# Tuning a nanobody against a SHOCT domain-containing protein

The starting design is a nanobody that meets its target, a SHOCT domain-containing protein, with all three CDR loops.

Target sequence: MSRHTFVGPAGVSVAIGWDRPLETFYVQVSRPDPEDPGECDTFIWKGLEPNELTSAAAAIEIATPHAALPTDLGNTLEMDRLKTLGVSDGEYQAEMKRRLFPK

Starting nanobody: QLQLVESGGGLVQAGGSMRLSCAASGTIRNYLIGWHRQAPGKQRELVAKIFGNYRNYDDSVKGRFTISRDNTKNTVYLQMNSLKVEDTAVYYCAAAKNPIFLYAYWGQGTQVTVSS

Co-folded model of the target and the binder:
């Protein structure tokens, strides 16, 4: 799973990437949770179904109202997908551990 | 550290109903919550998952099981109707920030036994 994060107004954050096991791009949009400091309120999560978002453009359309996104993000995301071709599940899981739980 | 505790399992006759609960030690609104099960000699499998208004079910339980949540109690439920002997398993609750439950928080499990 690749993951790129961007910040929008009022502490809104966008996470967008490629999920190889589900073969979908995904988008999570979150805001600070005033009732649980240190947590976020994720109010948009797309890419929960296999093949739900099959192009980077579809994911960017969902994300773009919430944060400024780089003009080359579509190419970056499509390259993320292509880099997962031929990667074993074990290698994928190890890479996701590094990305999801950085030290 | 989120802690999850399952309850509500037990022995039930085929065709019966049972409701499982998964109580969380903290806010679960930001997590994808899934009920999984593991029958003896089989791999653990996802049964149902919930995030906000999104719900998804394994084909083997569609129309019989319903996942729901009560955010005010930090609790997720699995209502199981029309139970079959093949539903016999240990049922686990999991919470993750990804749709494949990588590095999820897991409960200890609750046994469901369906007798004919």
């Amino acid at each position: 799973m690749s993951r790129h994060t961007f910040v929008g107004p009022a502490g809104v954050s966008v996470a967008i990437g490629w999920d190889r096991p589900l073969e979908t791009f995904y988008v999570q949009v979150s805001r600070p949770d005033p009732e649980d400091p240190g947590e976020c309120d994720t109010f948009i999560w797309k890419g929960l179904e296999p093949n739900e978002l099959t192009s980077a453009a579809a994911a960017i359309e969902i994300a773009t109202p919430h944060a400024a996104l780089p003009t080359d993000l579509g190419n970056t995301l499509e390259m993320d997908r292509l880099k997962t071709l031929g990667v074993s599940d074990g290698e994928y899981q190890a890479e996701m551990k590094r990305r999801l739980f950085p030290k | 550290q989120l802690q999850l505790v399952e309850s509500g399992g037990g022995l039930v006759q085929a065709g019966g109903s049972m409701r499982l609960s998964c109580a969380a030690s903290g806010t679960i609104r930001n997590y994808l919550i899934g009920w999984h099960r593991q029958a003896p000699g089989k791999q653990r499998e996802l049964v149902a998952k919930i995030f906000g208004n999104y719900r998804n079910y394994d084909d083997s339980v569609k129309g019989r099981f319903t996942i729901s949540r009560d955010n005010t109690k930090n609790t997720v439920y699995l209502q199981m109707n029309s139970l079959k002997v093949e539903d016999t398993a240990v049922y686990y609750c999991a919470a993750a920030k990804n749709p494949i439950f990588l590095y999820a928080y897991w409960g200890q499990g609750t046994q469901v036994t369906v007798s004919s």

Numbering is sequential along each chain, with no antibody scheme applied. All structures and changes in binding here come from computation, not measurement.

CDR1 faces an acidic patch, where Arg29 forms salt bridges with target Asp33 and Asp41. In CDR2, Phe51 rests on target strand residues Thr42 and Trp45, while Tyr54 meets target loop residues Leu48 and Glu49. In CDR3, Lys97 pairs with target Glu39, and Pro99 and Ile100 lie against Leu22 in a target helix.

## 1. Leu32Ile, Tyr54Asn and Tyr103Val

Do Leu32Ile, Tyr54Asn and Tyr103Val weaken or strengthen the binder's grip?

Result: They greatly weaken the predicted grip. In the starting design, Leu32 packs against target Trp45 and Leu48, Tyr54 covers target Leu48 and hydrogen-bonds to Glu49, and Tyr103 has no steady partner. The mutant cannot be placed reliably, so lost packing around target Leu48 is only a possible cause.

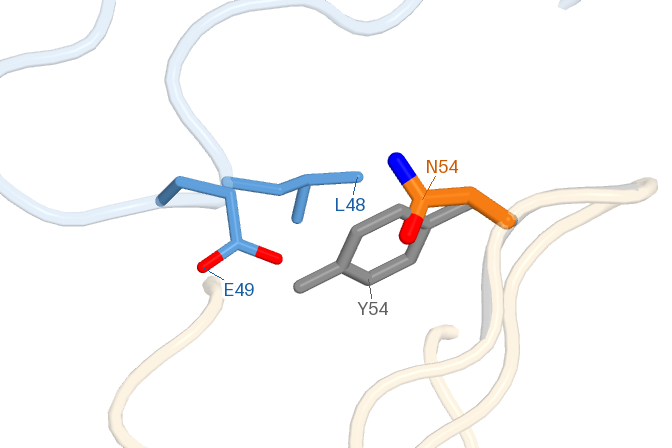
Tyr54Asn is overlaid on the earlier pose near target Leu48 and Glu49, with the old side chain gray, the new one orange and target residues blue. The close-ups each come from a single predicted structure, whose polar contacts are dashed; the description keeps to bonds found in a majority of the models.

## 2. Phe51Val and Tyr103Phe

What is the verdict on Phe51Val with Tyr103Phe?

Result: Unfavourable, with weaker predicted binding and no dependable pose. Valine may be too short to reach target Thr42 and Trp45 as the Phe51 ring does, though an effect of Tyr103Phe cannot be excluded.

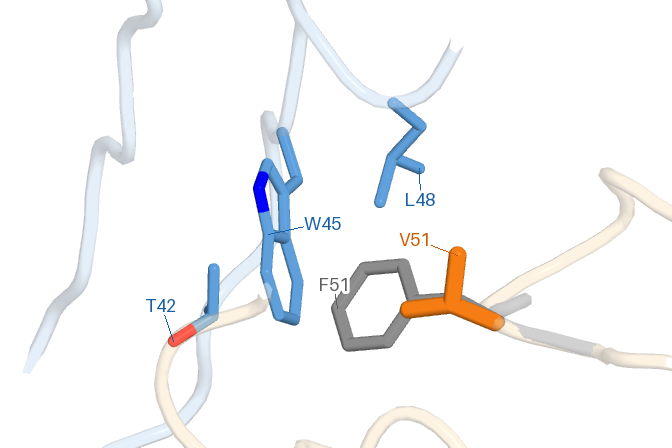
Phe51Val is overlaid on the earlier pose beside target Thr42, Trp45 and Leu48.

## 3. Tyr31Leu, Tyr54His and Tyr103Gly

What do Tyr31Leu, Tyr54His and Tyr103Gly do to the interaction?

Result: They loosen the modelled interaction and leave the pose uncertain. Of these three binder tyrosines, only Tyr54 steadily touches the target. Histidine may not reproduce its hydrogen bond to target Glu49, and the other mutations could alter loop shape.

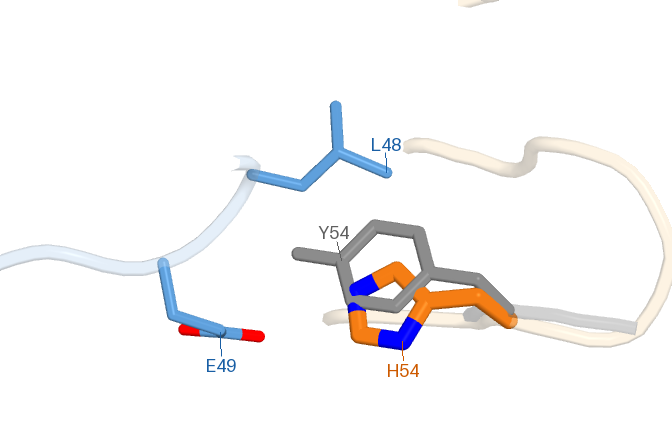
Tyr54His is overlaid on the earlier pose beside target Leu48 and Glu49.

## 4. Phe51Trp, Tyr54Ile and Tyr103Trp

Are Phe51Trp, Tyr54Ile and Tyr103Trp tolerated without loss of affinity?

Result: Yes, with predicted affinity about unchanged. In a shifted pose, Trp51 spreads across the target strand from Thr42 to Trp45 and onto Leu48, and Trp103 reaches target Leu100. Ile54 loses the tyrosine's contacts, so gains and losses may cancel. The starting design remains the best design so far.

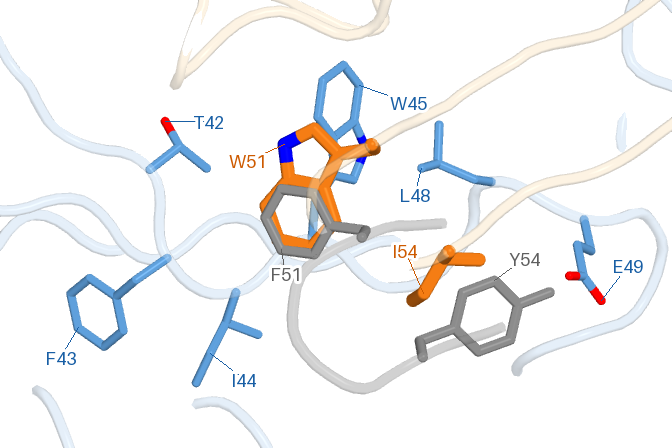
Phe51Trp and Tyr54Ile are shown with target Thr42 to Trp45, Leu48 and Glu49.

## 5. Thr27Ser and Tyr54Arg

Thr27Ser with Tyr54Arg would impair recognition of the target. True?

Result: True, predicted recognition is severely impaired. Thr27 in CDR1 originally hydrogen-bonds to target Asp36, and Tyr54 to target Glu49. Arginine might seem a natural partner for that glutamate, but no reliable pose emerges to support such a pairing.

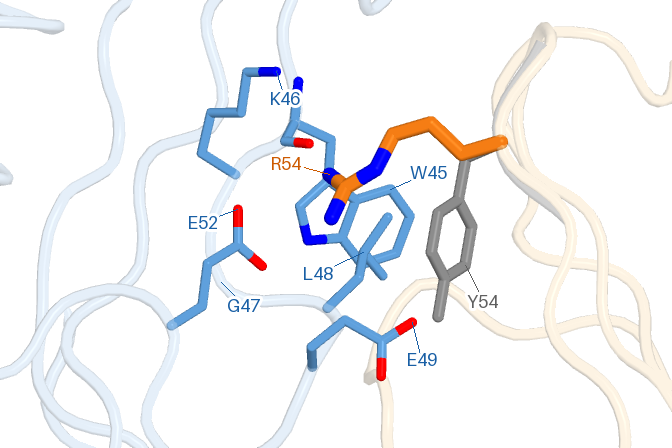
Tyr54Arg is overlaid on the earlier pose near target Trp45, Leu48, Glu49 and Glu52.

## 6. Asn30Tyr and Gly52Lys

Does the mutant with Asn30Tyr and Gly52Lys show enhanced affinity over the best design so far?

Result: Yes, predicted affinity is enhanced. Asn30 in CDR1 hydrogen-bonds to the target backbone at Cys40 and Thr42, whereas Tyr30 lies across the acidic patch and hydrogen-bonds to target Asp33 and Asp36. In CDR2, where Gly52 has no steady contact, Lys52 adds a salt bridge to target Asp41 and takes over the bond to the Thr42 backbone. Broader packing and complementary charge may both help, and both mutations are carried forward.

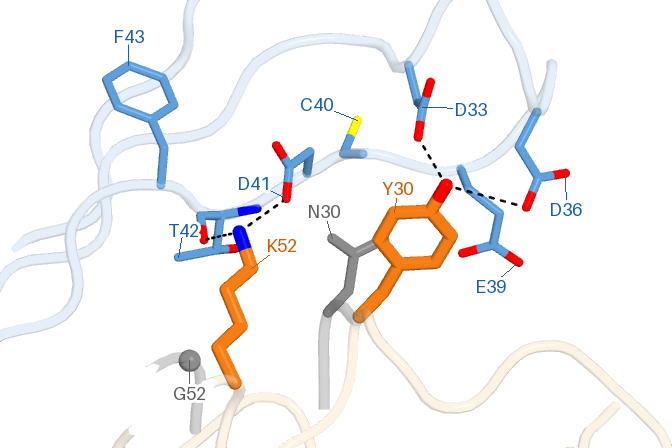
Asn30Tyr and Gly52Lys are shown with target Asp33, Asp36, Asp41 and Thr42.

## 7. Phe51Leu and Ile100Thr

Do Phe51Leu and Ile100Thr weaken or strengthen the grip?

Result: They sharply weaken the computed grip, and the binder finds no convincing placement. Beforehand, Ile100 touches target Met1, Pro21 and Leu22, and Phe51 lies on target Thr42 and Trp45. As with valine, losing the ring at binder position 51 is a plausible cost, but it is not isolated here.

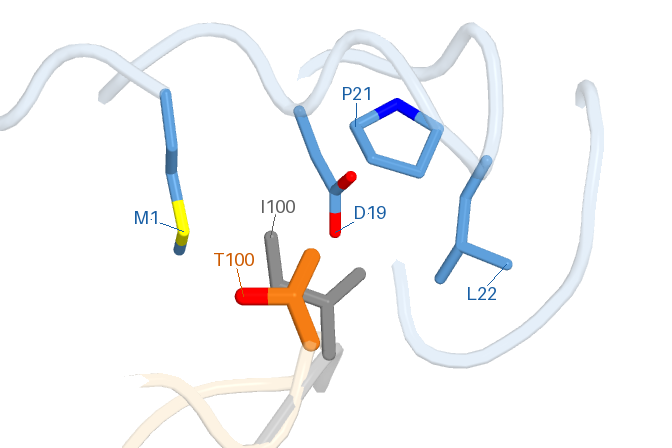
Ile100Thr is overlaid on the earlier pose near target Met1, Pro21 and Leu22.

## 8. Tyr30Phe, Phe51Trp and Phe101Gly

What is the verdict on Tyr30Phe, Phe51Trp and Phe101Gly?

Result: Favourable, as predicted binding improves. Phe30 gives up the tyrosine's hydrogen bonds but keeps most of its packing, suggesting that the hydroxyl is dispensable. The larger Trp51 adds target Ile44 to its strand contacts, while neither Phe101 nor Gly101 in CDR3 has a steady partner. The pose shifts, moving binder Pro99 from target Leu22 and Leu48 to Tyr26 and Trp45. No single mutation can be credited, and all three are kept.

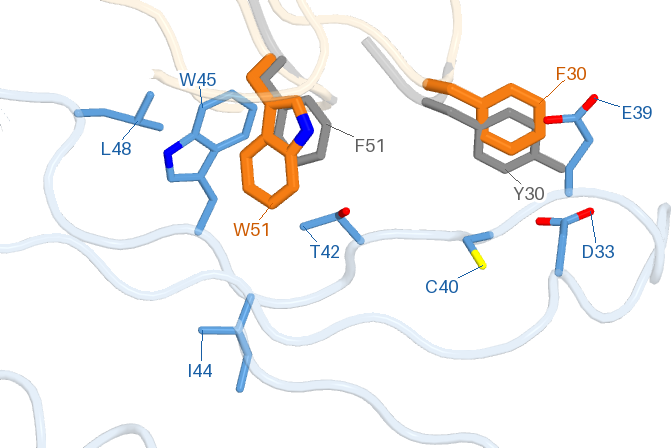
Tyr30Phe and Phe51Trp are shown with target Asp33, Glu39, Thr42, Ile44 and Trp45.

## 9. Asn98Glu and Pro99Ala

What do Asn98Glu and Pro99Ala in CDR3 do to the interaction?

Result: They are predicted to loosen it. Glu98 lies against target Arg3, as asparagine does, without gaining a salt bridge. Ala99 keeps target Tyr26 and adds a backbone hydrogen bond to target Gln28, but leaves Trp45. Binder Leu32 also loses target Leu48, so reduced packing may outweigh the new bond.

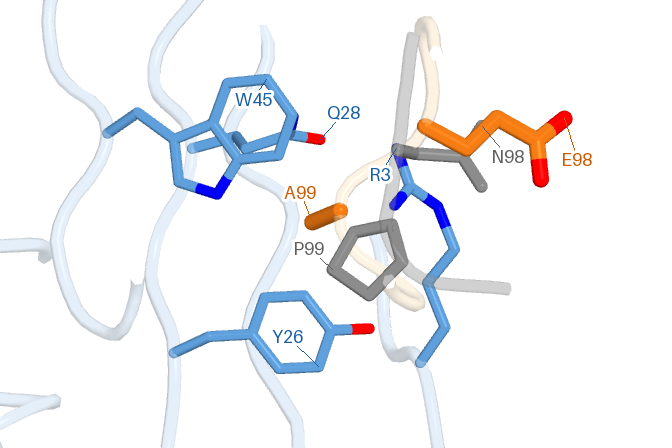
Pro99Ala and Asn98Glu are shown near target Arg3, Tyr26, Gln28 and Trp45, with the old binder overlaid on the new pose.

## 10. Phe30Val, Leu32Phe and Tyr54Arg

Are Phe30Val, Leu32Phe and Tyr54Arg tolerated without loss of affinity?

Result: No, much of the predicted affinity is lost. The mutant removes rings that cover the target's acidic patch and its Leu48 and Glu49, and adds bulk where Leu32 meets target Trp45. Without a trustworthy pose, lost packing cannot be distinguished from crowding.

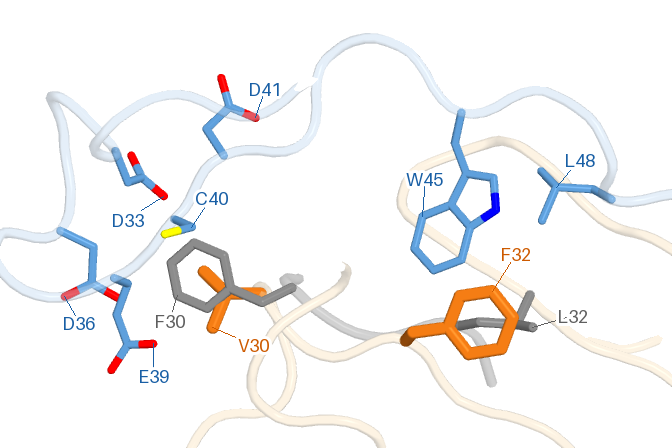
Phe30Val and Leu32Phe are shown with target Asp33, Glu39, Trp45 and Leu48.

## 11. Leu32Phe, Tyr54Ile and Ile100Val

Leu32Phe, Tyr54Ile and Ile100Val would impair recognition. True?

Result: True, modelled recognition is greatly impaired, and the pose is unresolved. Valine shortens a side chain that lies along target Met1, Ser2 and Arg3, while Phe32 may crowd target Trp45. Tyr54Ile is tolerated in mutant 4, but gains elsewhere could mask its cost there.

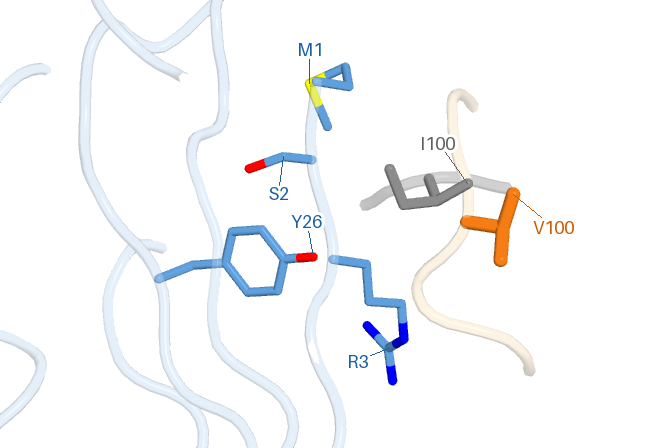
Ile100Val is overlaid on the earlier pose near target Met1, Ser2 and Arg3.

## 12. Asn98Ile and Pro99Ile

Does the mutant with Asn98Ile and Pro99Ile show enhanced affinity over the best design so far?

Result: No, computed affinity is greatly diminished. Asn98 rests on target Arg3, and Pro99 on target Tyr26 and Trp45, whereas both isoleucines merely graze the surface. Bulky, branched side chains seem to fit this part of CDR3 poorly.

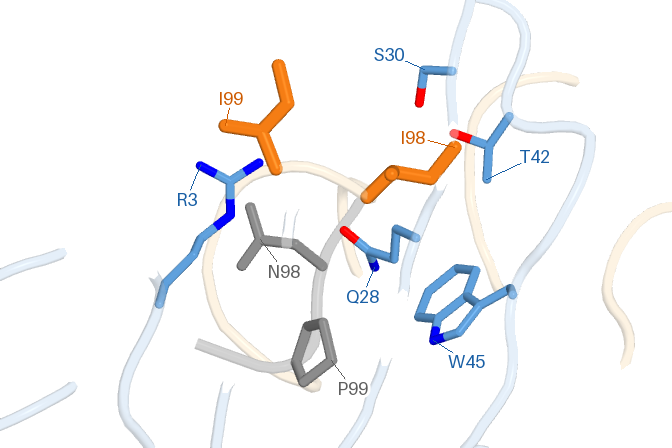
Pro99Ile and Asn98Ile are shown near target Arg3, Gln28 and Trp45, with the old binder overlaid on the new pose.

## 13. Tyr54Thr, Asn98Glu and Ile100Ala

Do Tyr54Thr, Asn98Glu and Ile100Ala weaken or strengthen the grip?

Result: They are expected to weaken it greatly. The mutations replace the ring on target Leu48 and Glu49 and two side chains touching the target's N-terminus. No reliable pose is available to show which matters most.

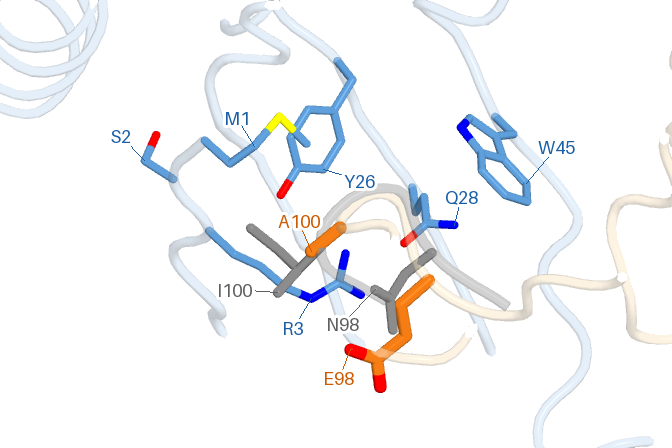
Ile100Ala and Asn98Glu are overlaid on the earlier pose near target Met1, Ser2 and Arg3.

## 14. Arg29Ser and Phe30His

What is the verdict on Arg29Ser with Phe30His?

Result: Unfavourable, with far weaker predicted binding and an uncertain pose. Serine cannot make Arg29's salt bridge to target Asp33, and histidine is smaller and more polar than Phe30. Together they probably undermine CDR1's hold on the acidic patch.

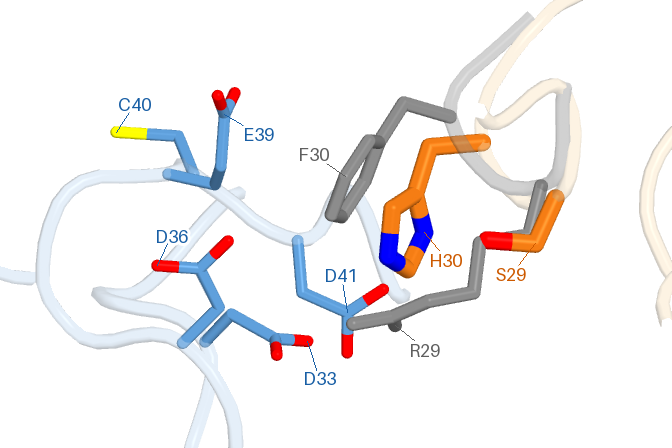
Phe30His and Arg29Ser are overlaid on the earlier pose near target Asp33, Glu39 and Asp41.

## 15. Pro99Ala and Ile100Ala

What do Pro99Ala and Ile100Ala do to the interaction?

Result: They greatly tighten the predicted interaction. The pose shifts, and Ala99 sits against target Met1 and Tyr26. Binder position 100 leaves the target's N-terminus for its Trp45 and Leu48. New backbone hydrogen bonds link binder Ala100 and Gly101 to target Asp19, and binder Asn98 to target Arg3, although CDR1 and CDR2 give up some packing.

Smaller side chains apparently let the CDR3 backbone settle against the target. Each mutation also appears in a poorer mutant (9 and 13), so the benefit seems to depend on context. Both are carried forward.

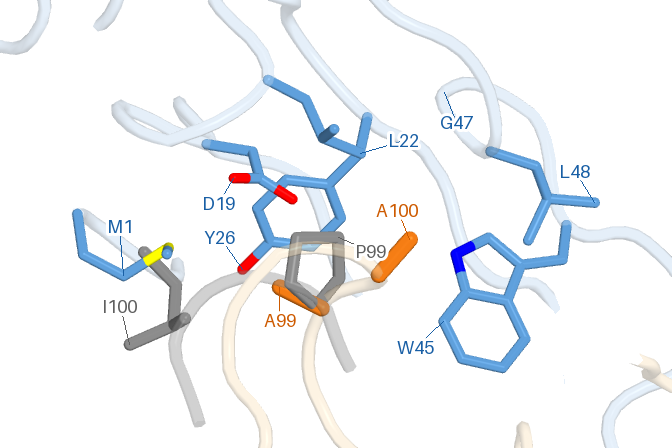
Ile100Ala and Pro99Ala are shown near target Met1, Asp19, Tyr26, Trp45 and Leu48, with the old binder overlaid on the new pose.

## 16. Leu32Asn and Gly101Ser

Are Leu32Asn and Gly101Ser tolerated without loss of affinity?

Result: No, predicted affinity falls steeply. Ser101 keeps the backbone bond to target Asp19, adds another hydrogen bond to it and touches target Pro21. Asn32 still meets target Trp45, but binder Ala100 no longer does. The contacts hardly explain so large a drop, though burying a polar amide in place of leucine may contribute.

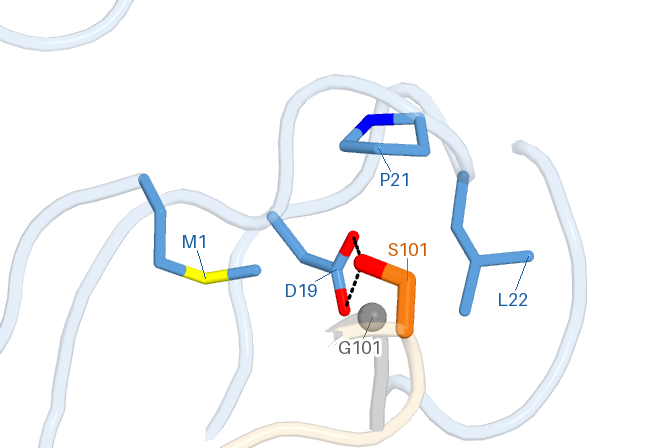
Gly101Ser is shown near target Asp19 and Pro21, with the old binder overlaid on the new pose.

## 17. Arg29His and Asn98Asp

Arg29His with Asn98Asp would impair recognition. True?

Result: True, recognition is predicted to suffer badly. His29 loses the arginine's salt bridges to target Asp33 and Glu35, and Asp98 only brushes target Arg3 despite their opposite charges. As the pose shifts, binder Ala100 loses target Asp19 and Trp45. Disruption of both loops probably contributes.

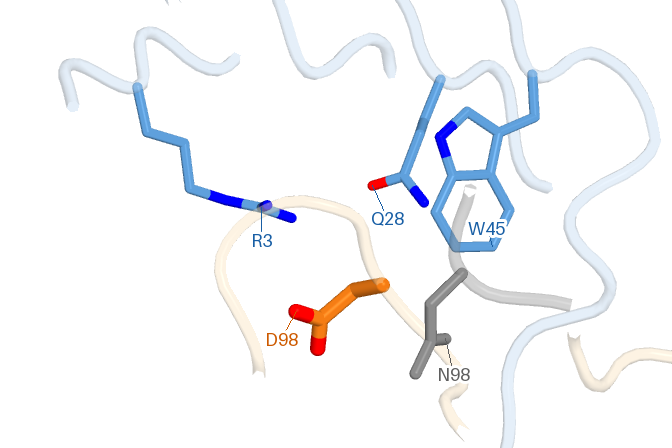
Asn98Asp is shown with target Arg3, Gln28 and Trp45.

## 18. Lys52Met, Asn98Gln and Ala99Thr

Does the mutant with Lys52Met, Asn98Gln and Ala99Thr show enhanced affinity over the best design so far?

Result: No, modelled affinity is diminished. Gln98 and Thr99 keep their predecessors' contacts and add target Gln28 and Asp19, respectively. Uncharged Met52, however, forfeits the salt bridge to target Asp41 and the bond to the Thr42 backbone, which is the likeliest cost.

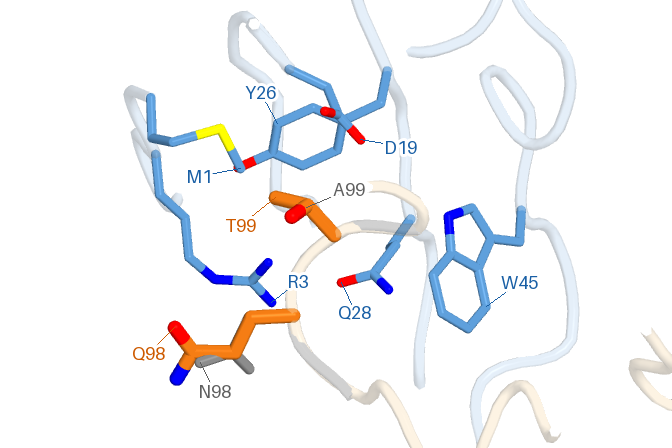
Ala99Thr and Asn98Gln are shown with target Arg3, Asp19, Tyr26 and Gln28.

## 19. Arg29Tyr and Leu102Gly

Do Arg29Tyr and Leu102Gly weaken or strengthen the grip?

Result: They greatly weaken the predicted grip, leaving no dependable pose. Leu102 only skims target Met1, whereas Arg29 pairs with target Asp33 and Glu35. The missing positive charge is a likely cause, though glycine could also unsettle CDR3.

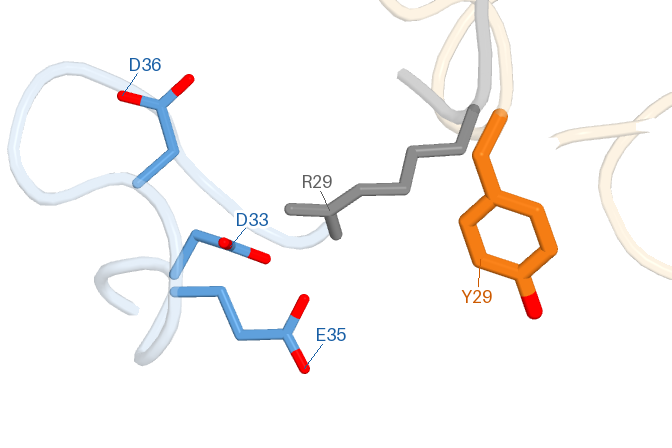
Arg29Tyr is overlaid on the earlier pose near target Asp33, Glu35 and Asp36.

## What this target wants from a binder

The best design overall is mutant 15, which is predicted to bind far better than the start, with a confidently modelled interface. It carries Asn30Phe, Phe51Trp, Gly52Lys, Pro99Ala, Ile100Ala and Phe101Gly.

Final nanobody: QLQLVESGGGLVQAGGSMRLSCAASGTIRFYLIGWHRQAPGKQRELVAKIWKNYRNYDDSVKGRFTISRDNTKNTVYLQMNSLKVEDTAVYYCAAAKNAAGLYAYWGQGTQVTVSS

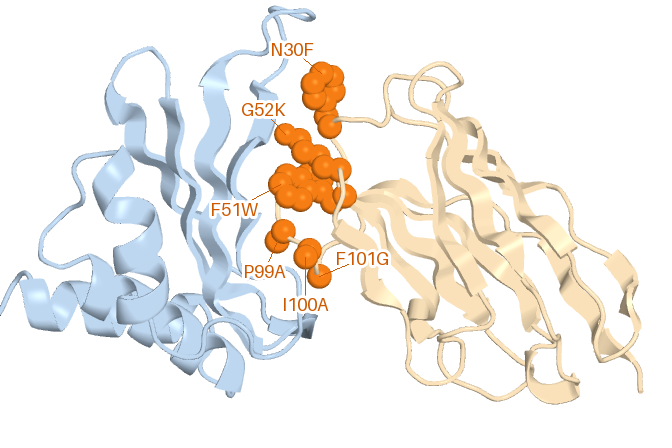
The whole final complex is shown with the target pale blue, the binder pale orange and side chains that differ from the start as orange spheres.

Because every mutant combines mutations, preferences at single positions are inferences. At the target's acidic patch, the predictions favor positive charge beside an aromatic ring: binder Arg29 for target Asp33 and Glu35, Lys52 for target Asp41, and Phe30 lying across the patch. Binder Lys97 pairs with target Glu39 and Lys49 bonds to the target's Leu48 backbone, though neither lysine is varied.

Around target Trp45 and Leu48, the predictions favor hydrophobic packing from binder Leu32 and Trp51, with Tyr54 also hydrogen-bonding to target Glu49. In CDR3, they favor Asn98 followed by the small Ala99, Ala100 and Gly101, a stretch that makes backbone hydrogen bonds to target Arg3 and Asp19.

The predictions argue against removing the charges at binder positions 29 and 52, replacing Leu32 or Tyr54, shrinking position 51, or placing acidic or branched side chains at position 98. Extra contacts alone do not guarantee better predicted binding.